A flat, largely nonpolar strand sits beside helices and loops crowded with charge, and one antibody has to satisfy both. The strand offers isoleucine, alanine and threonine, which favor close, greasy contact. The surrounding helices and loops carry many acids with lysines scattered among them, so a charge that suits one spot can be repelled a few residues away. The target is the bacterial IrrE N-terminal-like domain-containing protein, and the binder is an antibody Fv with a heavy chain (HC) and a light chain (LC). All structures and binding effects described here are computed predictions, not measurements.

Target: METNDREIIYNVQKTKGLSFEALEKLLKQWQIKLKMEDWNLSLEIVEFRRPDGYRQSGDFIADPDKKTATILMTSDPWRGDEEYTLVHELLHVIFYNYDKYSEDLILKGFEKDNAEHEKYLEKLEETVHHLTRIILGRSDR

Starting design: VH: QVQLVQSGAEVKKPGSSVKVSCKASGYYFRKYAINWVRQAPGQGLEWMGRVIAILGSTDYAEKFKKRVTITADKSTSTAYMELSSLRSEDTAVYYCARESSRRIAKVYWGQGTLVTVSS VL: EIVLTQSPDFQSVTPKEKVTITCSANSAVIYVYWYQQKPDQSPKLWVHGTSKLASGVPSRFSGSGSGTDFTLTINSLEAEDAATYYCHHEKNSRWTFGGGTKVEIK

A model of the two together, with the target as the first chain:
Amino acid sequence: METNDREIIYNVQKTKGLSFEALEKLLKQWQIKLKMEDWNLSLEIVEFRRPDGYRQSGDFIADPDKKTATILMTSDPWRGDEEYTLVHELLHVIFYNYDKYSEDLILKGFEKDNAEHEKYLEKLEETVHHLTRIILGRSDR
Amino acid sequence: QVQLVQSGAEVKKPGSSVKVSCKASGYYFRKYAINWVRQAPGQGLEWMGRVIAILGSTDYAEKFKKRVTITADKSTSTAYMELSSLRSEDTAVYYCARESSRRIAKVYWGQGTLVTVSS
Amino acid sequence: EIVLTQSPDFQSVTPKEKVTITCSANSAVIYVYWYQQKPDQSPKLWVHGTSKLASGVPSRFSGSGSGTDFTLTINSLEAEDAATYYCHHEKNSRWTFGGGTKVEIK
């Protein structure tokens, strides 16, 4: 029996947040600041509809061998959250190889009980959030 | 439910091209790689290449690199594999397959498309 | 570039006997998958994570190995186990298959 994915992503026509053009400009600025100019970075605005009701702000897809990534940004962001979300997702792109290797070690065997993988994800997110706050707090000041 | 439905069998002459389609449903098509694998009669599985639609990223096996083009149409959730300059040894069943997700260790296969290359 | 070499190419085995299939990688990998394929069918995921049997796979199958050397074992061959078995590796959505091992009932 297949487990259901916990996220559902839909194409959108409208956004409640920053326009695509404004987000693209912000993405290019942070690409430079994070020294990711060797990456081909793209953006999509999507609607996340999670069955558990979690209000997901972003996601990413990356191919590190080709240095190509797309950031998915919610069409329904928390107010003023877009820059934080962008930097947060870009940090995940930077960590991609480390994260992927770690996940491969943890998910070997594909155990029904994913408790260790969930602990790993919590620790990764704690670290990425911490770094995001440092980068933005210092950058704003 | 994840489903991959491929186009029907084709009979082709040497020197021509074939384009096999793979229509995906039940997931966000653009996020996951679609891989193409072929199997000639009595032979093993050969990976040909893959596309990640949202990235526009392709990668090809060296054996096929000069003759294969793999594309994706995001609006129709359909991947395509086009093989040119067909030879009799290209007679095979061609499969599309979606890679596993982070949390689901299951690869989803299309039903296969028989391509026959004969005079 | 990972290359997987399977051995043997072919085995004809008496029912109830043990089958051993090996898969060697040219450089270390974290895990491999195993597929079972019967004539005129798509391949079926049989073992993932080197040793974890897919849903519905009988316990007479086992997988093991690490680094460059991996093994699929059928402890007591049954008629329905006659098939071709492939090892498989994936990295950054690049796929590699071993050449396959055809298992027949003697």

Residues are numbered sequentially along each chain. In the starting model, HC Ile54 and Leu55 cover the target's strand residues, including Ile61, Ala69 and Thr70. HC Arg30, Lys31, Arg50 and Arg102 form salt bridges with target acids. The LC lies over the target's helix and loop from Asp104 to Glu111. This design is the first template; each trial is compared with the current one.

Trial 1 combines HC Tyr32Phe + LC Tyr31Arg. HC Tyr32, in CDR-H1, has no steady target contact, while LC Tyr31, in CDR-L1, hydrogen-bonds to and packs against the target's Asp104. The pair ranks much lower, and the template stays. Phe32 now packs on the target's Asp5 and Arg31 forms a salt bridge with Asp104, but the pose shifts, and HC Tyr28 loses its hydrogen bonds to the target's Asn11 and Glu44. The new charge pair probably does not repay those losses; which mutation causes the shift is unclear.

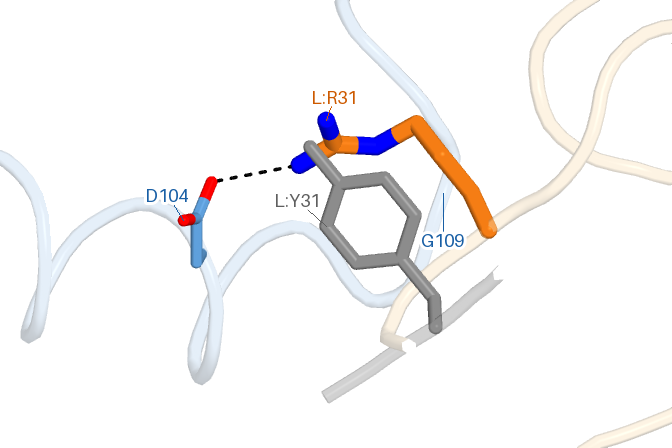
Close-up of LC Tyr31Arg, with the old side chain in gray, the new one in orange and the target's Asp104 and Gly109 in blue. These views use one predicted model apiece and draw its polar contacts as dashes; the description keeps to bonds found in a majority of the models.

Trial 2 combines LC Ile30Arg + LC Gly49Thr. Ile30, in CDR-L1, packs on the target's Leu105; Gly49, in CDR-L2, makes only slight contact with Lys108, Gly109 and Phe110. Together they are computed to be strongly unfavorable, so the template is kept. The model finds no reliable placement for the variant, so there are no new contacts to read. One plausible factor is the charged arginine replacing a nonpolar side chain beside Leu105, though the two mutations are not separated.

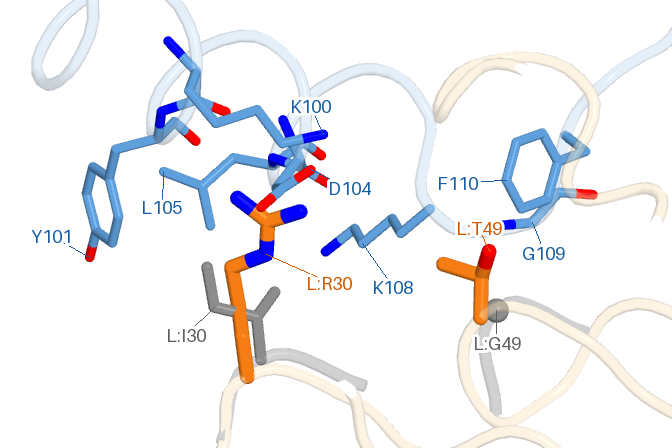
Close-up of LC Ile30Arg + LC Gly49Thr laid onto the earlier design's pose, with the target's Lys100, Tyr101, Asp104, Leu105, Lys108, Gly109 and Phe110.

Trial 3 pairs HC Leu55Phe + HC Tyr108Arg. Leu55, in CDR-H2, packs along the target's Ile61, Ala62, Asp63, Thr68, Ala69 and Thr70, and Tyr108, in CDR-H3, hydrogen-bonds to Glu2. The predicted effect is strongly negative, and the template does not change. Again the variant has no dependable pose. Phenylalanine is bulkier than leucine and may not fit so closely lined a spot, but Tyr108Arg could be responsible instead.

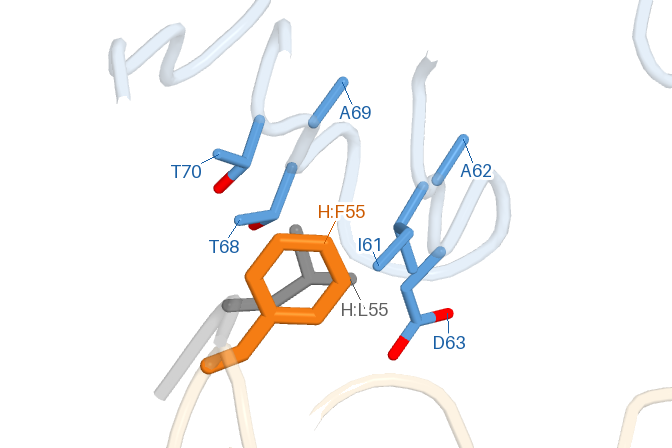
Close-up of HC Leu55Phe with the target's Ile61, Ala62, Asp63, Thr68, Ala69 and Thr70.

Trial 4 joins LC Gly49Glu + LC Asn92Gln. Gly49 lies lightly against the target's Lys108, Gly109 and Phe110; Asn92, in CDR-L3, has a similarly light contact with Asp65. This pair is predicted to weaken binding greatly, and the template stands. No trustworthy pose emerges. Glutamate could in principle attract Lys108, so added size at Gly49 is a likelier problem than charge, if that mutation is the cause.

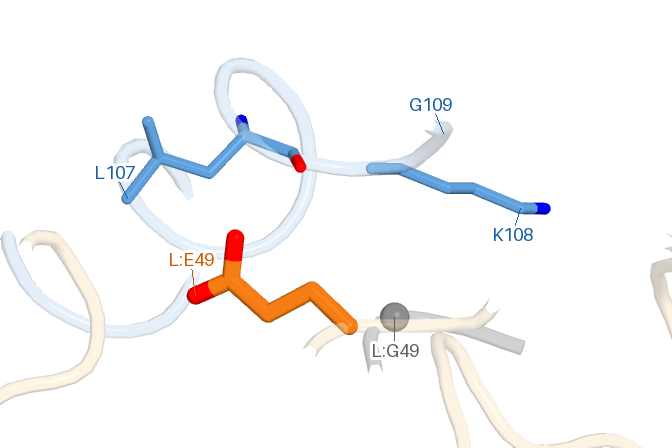
Close-up of LC Gly49Glu with the target's Leu107, Lys108 and Gly109.

Trial 5 makes HC Ser57Ala + HC Asp59Phe, both in CDR-H2. Ser57 hydrogen-bonds to the target's Asp63, while Asp59 has no steady contact. The variant ranks far below the template, which is retained. Its placement is too uncertain to show replacement contacts. Alanine cannot supply the serine's side-chain hydrogen bond, which may contribute, but the effect of Phe59 cannot be separated out.

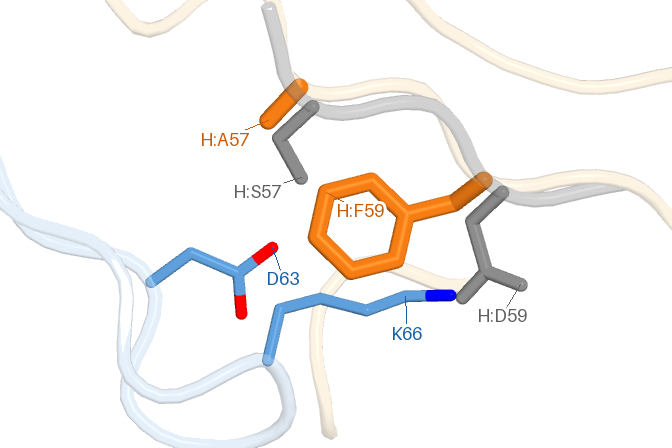
Close-up of HC Ser57Ala + HC Asp59Phe laid onto the earlier design's pose, with the target's Asp63 and Lys66.

Trial 6 makes HC Ser57Thr alone, at the same residue that hydrogen-bonds to the target's Asp63. The mutation is computed to be favorable, and the variant becomes the template. Thr57 keeps the hydrogen bond and also packs on Asp63, Lys66 and Thr68, although the backbone hydrogen bond from HC Ile54 to Thr70 disappears. Threonine's extra methyl group likely adds useful contact without giving up the hydroxyl.

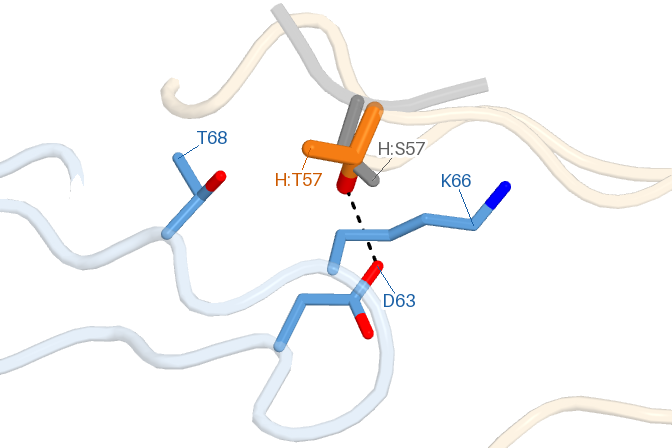
Close-up of HC Ser57Thr with the target's Asp63, Lys66 and Thr68.

Trial 7 combines HC Lys106Arg + LC Asn92Arg. Lys106, in CDR-H3, has no steady target contact; in this template, Asn92 hydrogen-bonds to the target's Asp65. The predicted effect is neutral, and the template remains. Arg106 still makes no steady contact, while Arg92 hydrogen-bonds to the backbone of Ala62. HC Asp59 gains a salt bridge with Lys66 but also sits near the like-charged Asp63. One polar contact seems to have been traded for another.

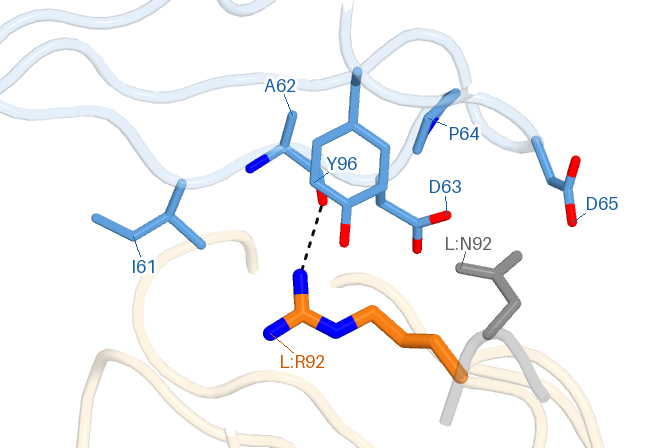
Close-up of LC Asn92Arg with the target's Ile61, Ala62, Asp63, Pro64, Asp65 and Tyr96.

Trial 8 combines LC Tyr31Leu + LC Asn92Arg. Tyr31 now packs on the target's Asp104, Lys108 and Gly109, and Asn92 hydrogen-bonds to Asp65. The pair is predicted to strengthen binding, and it becomes the template. Leu31 packs on Asp104 and Leu107, Arg92 again reaches the backbone of Ala62, and HC Arg102 gains packing on Leu121. Nonpolar contact between Leu31 and Leu107 may help. The neutral result in trial 7 points the same way, but does not prove it, since that trial also carried a second mutation.

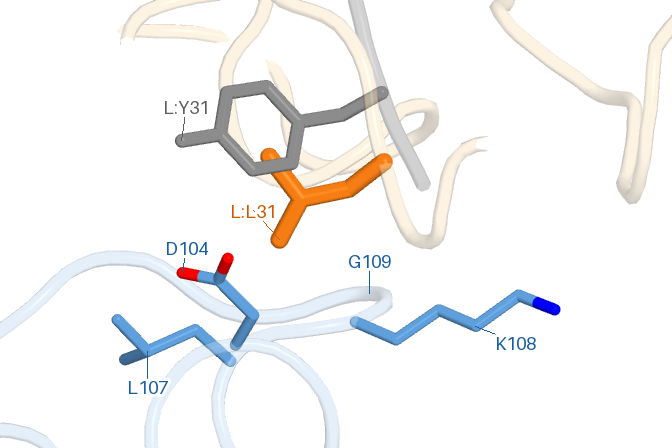
Close-up of LC Tyr31Leu with the target's Asp104, Leu107, Lys108 and Gly109.

Trial 9 tests LC Arg92Lys, replacing the arginine that hydrogen-bonds to the backbone of the target's Ala62. It ranks much lower, so the template keeps Arg92. Lys92 packs on and forms a salt bridge with Asp65, but the Ala62 contact is gone, as are HC Asp59's salt bridge with Lys66 and HC Arg102's with Asp99. Keeping the positive charge is evidently not enough; the lost contacts probably outweigh the new one.

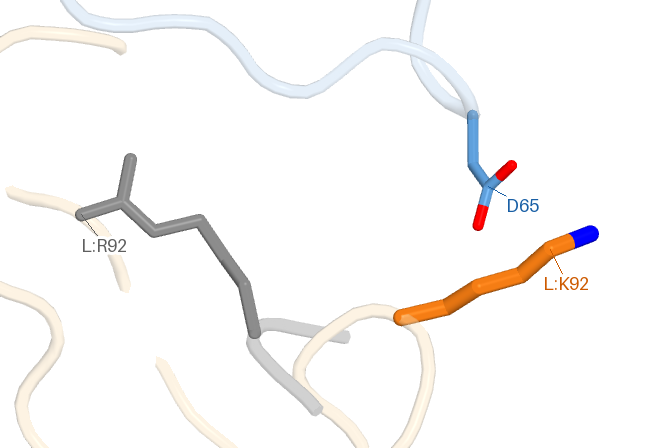
Close-up of LC Arg92Lys, with the old binder laid onto the new pose, and the target's Asp65.

Trial 10 combines HC Arg98Ile + LC His48Met. Arg98, in CDR-H3, forms a salt bridge with the target's Asp5; His48, a framework residue, hydrogen-bonds to and packs on Glu111. The predicted effect is negative, and the template is unchanged. Neither new side chain has a steady contact, and the pose shifts. Both mutations put a nonpolar side chain where a polar one met an acid, a likely drawback, though their shares cannot be divided.

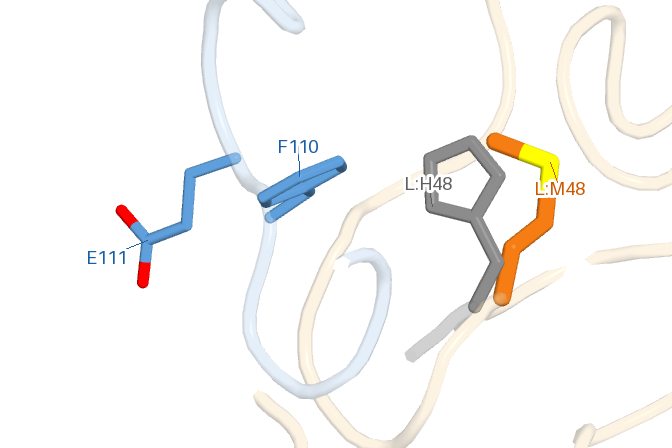
Close-up of LC His48Met with the target's Phe110 and Glu111.

Trial 11 makes HC Ala105Lys in CDR-H3, where Ala105 packs on the target's Lys112. The mutation is computed to be unfavorable, and the template stays. Lys105 finds no steady contact, HC Arg102 loses its packing on Leu121, and LC Arg92 turns to Asp65. Repulsion between Lys105 and the target's Lys112 is a reasonable explanation.

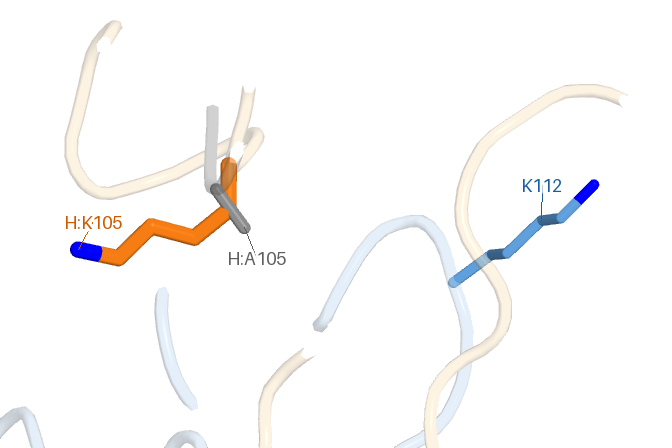
Close-up of HC Ala105Lys with the target's Lys112.

Trial 12 makes HC Ile54Arg in CDR-H2, where Ile54 packs on the target's Glu44, Ile61 and Thr70. It is predicted to weaken binding severely, leaving the template in place. The model cannot settle on a pose. A large charged side chain probably suits the nonpolar surface around Ile61 poorly, even with Glu44 nearby.

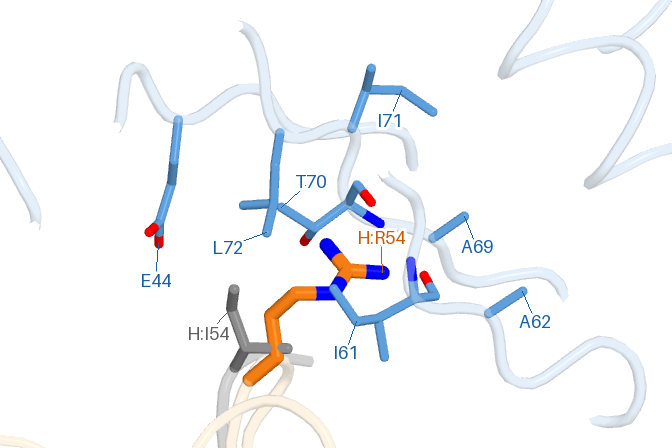
Close-up of HC Ile54Arg laid onto the earlier design's pose, with the target's Glu44, Ile61, Ala62, Ala69, Thr70, Ile71 and Leu72.

Trial 13 combines HC Ser100Gln + HC Ile104Ser, both in CDR-H3. Ser100 hydrogen-bonds to the target's Lys112, and Ile104 has only slight contact with Asp5 and Lys112. The pair ranks higher and becomes the template. Gln100 keeps the hydrogen bond to Lys112, and Ser104 still grazes that residue. Meanwhile, HC Asp59's salt bridge with Lys66 and HC Arg102's packing on Leu121 are lost, so the contacts do not explain the gain.

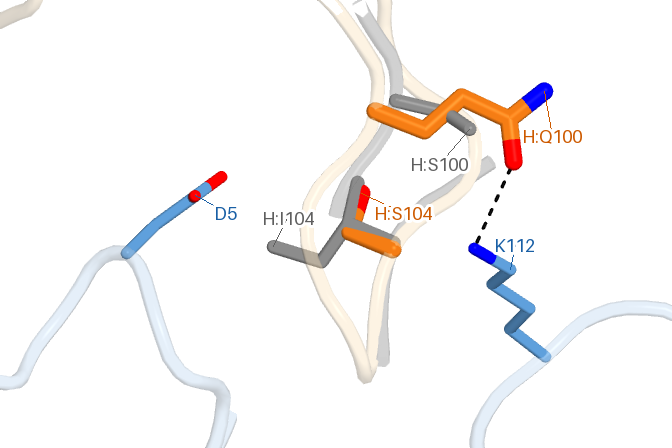
Close-up of HC Ser100Gln + HC Ile104Ser with the target's Asp5 and Lys112.

Trial 14 makes HC Ile54Val, at the residue packing on the target's Glu44, Ile61 and Thr70. It ranks about level with the template, which is kept. Val54 still packs on Ile61 and Thr70 but not Glu44, while HC Arg30 gains packing on Glu44. Valine is slightly smaller but equally nonpolar, which likely explains the small difference.

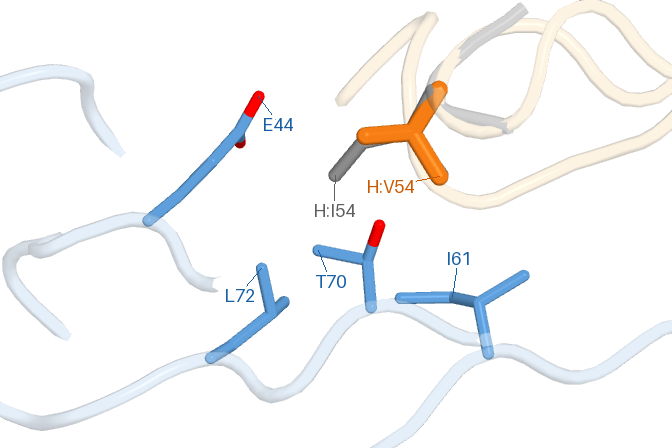
Close-up of HC Ile54Val with the target's Glu44, Ile61, Thr70 and Leu72.

The best design is therefore the template from trial 13, carrying HC Ser57Thr, Ser100Gln and Ile104Ser with LC Tyr31Leu and Asn92Arg. It ranks far above the starting design.

Final design: VH: QVQLVQSGAEVKKPGSSVKVSCKASGYYFRKYAINWVRQAPGQGLEWMGRVIAILGTTDYAEKFKKRVTITADKSTSTAYMELSSLRSEDTAVYYCAREQSRRSAKVYWGQGTLVTVSS VL: EIVLTQSPDFQSVTPKEKVTITCSANSAVILVYWYQQKPDQSPKLWVHGTSKLASGVPSRFSGSGSGTDFTLTINSLEAEDAATYYCHHEKRSRWTFGGGTKVEIK

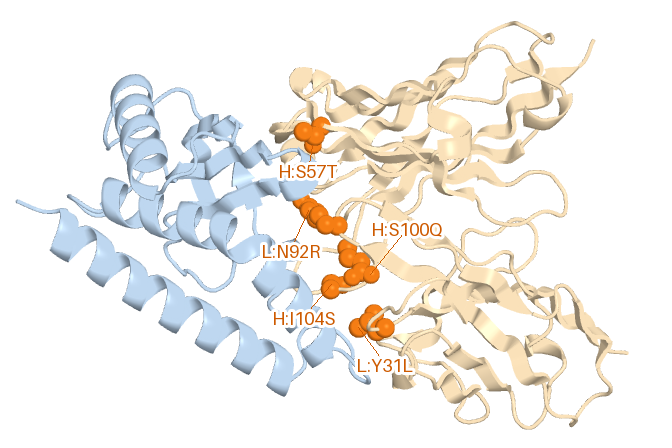
The whole final complex, with the target in pale blue, the binder in pale orange and the side chains that differ from the start as orange spheres.

For this target, the predictions favor a nonpolar CDR-H2 over the strand: isoleucine or valine at HC 54, not arginine, and leucine at HC 55, where phenylalanine was tried only alongside another mutation. HC 57 wants a small hydroxyl side chain, with threonine preferred to serine. On the LC, leucine looks best at 31, and arginine is strongly preferred to lysine at 92. Keeping Ile30, Gly49 and His48 is the cautious choice, since their replacements were tested only in pairs. Around the acids, the modelled salt bridges from HC Arg30, Lys31, Arg50, Arg98 and Arg102 are worth keeping, though only Arg98 was mutated, and not alone. Near the target's Lys112, avoid adding a lysine at HC 105; glutamine at 100 with serine at 104 is favored as a pair. A new salt bridge is no guarantee of a better design: those in trials 1 and 9 came with lost contacts elsewhere and much lower ranks.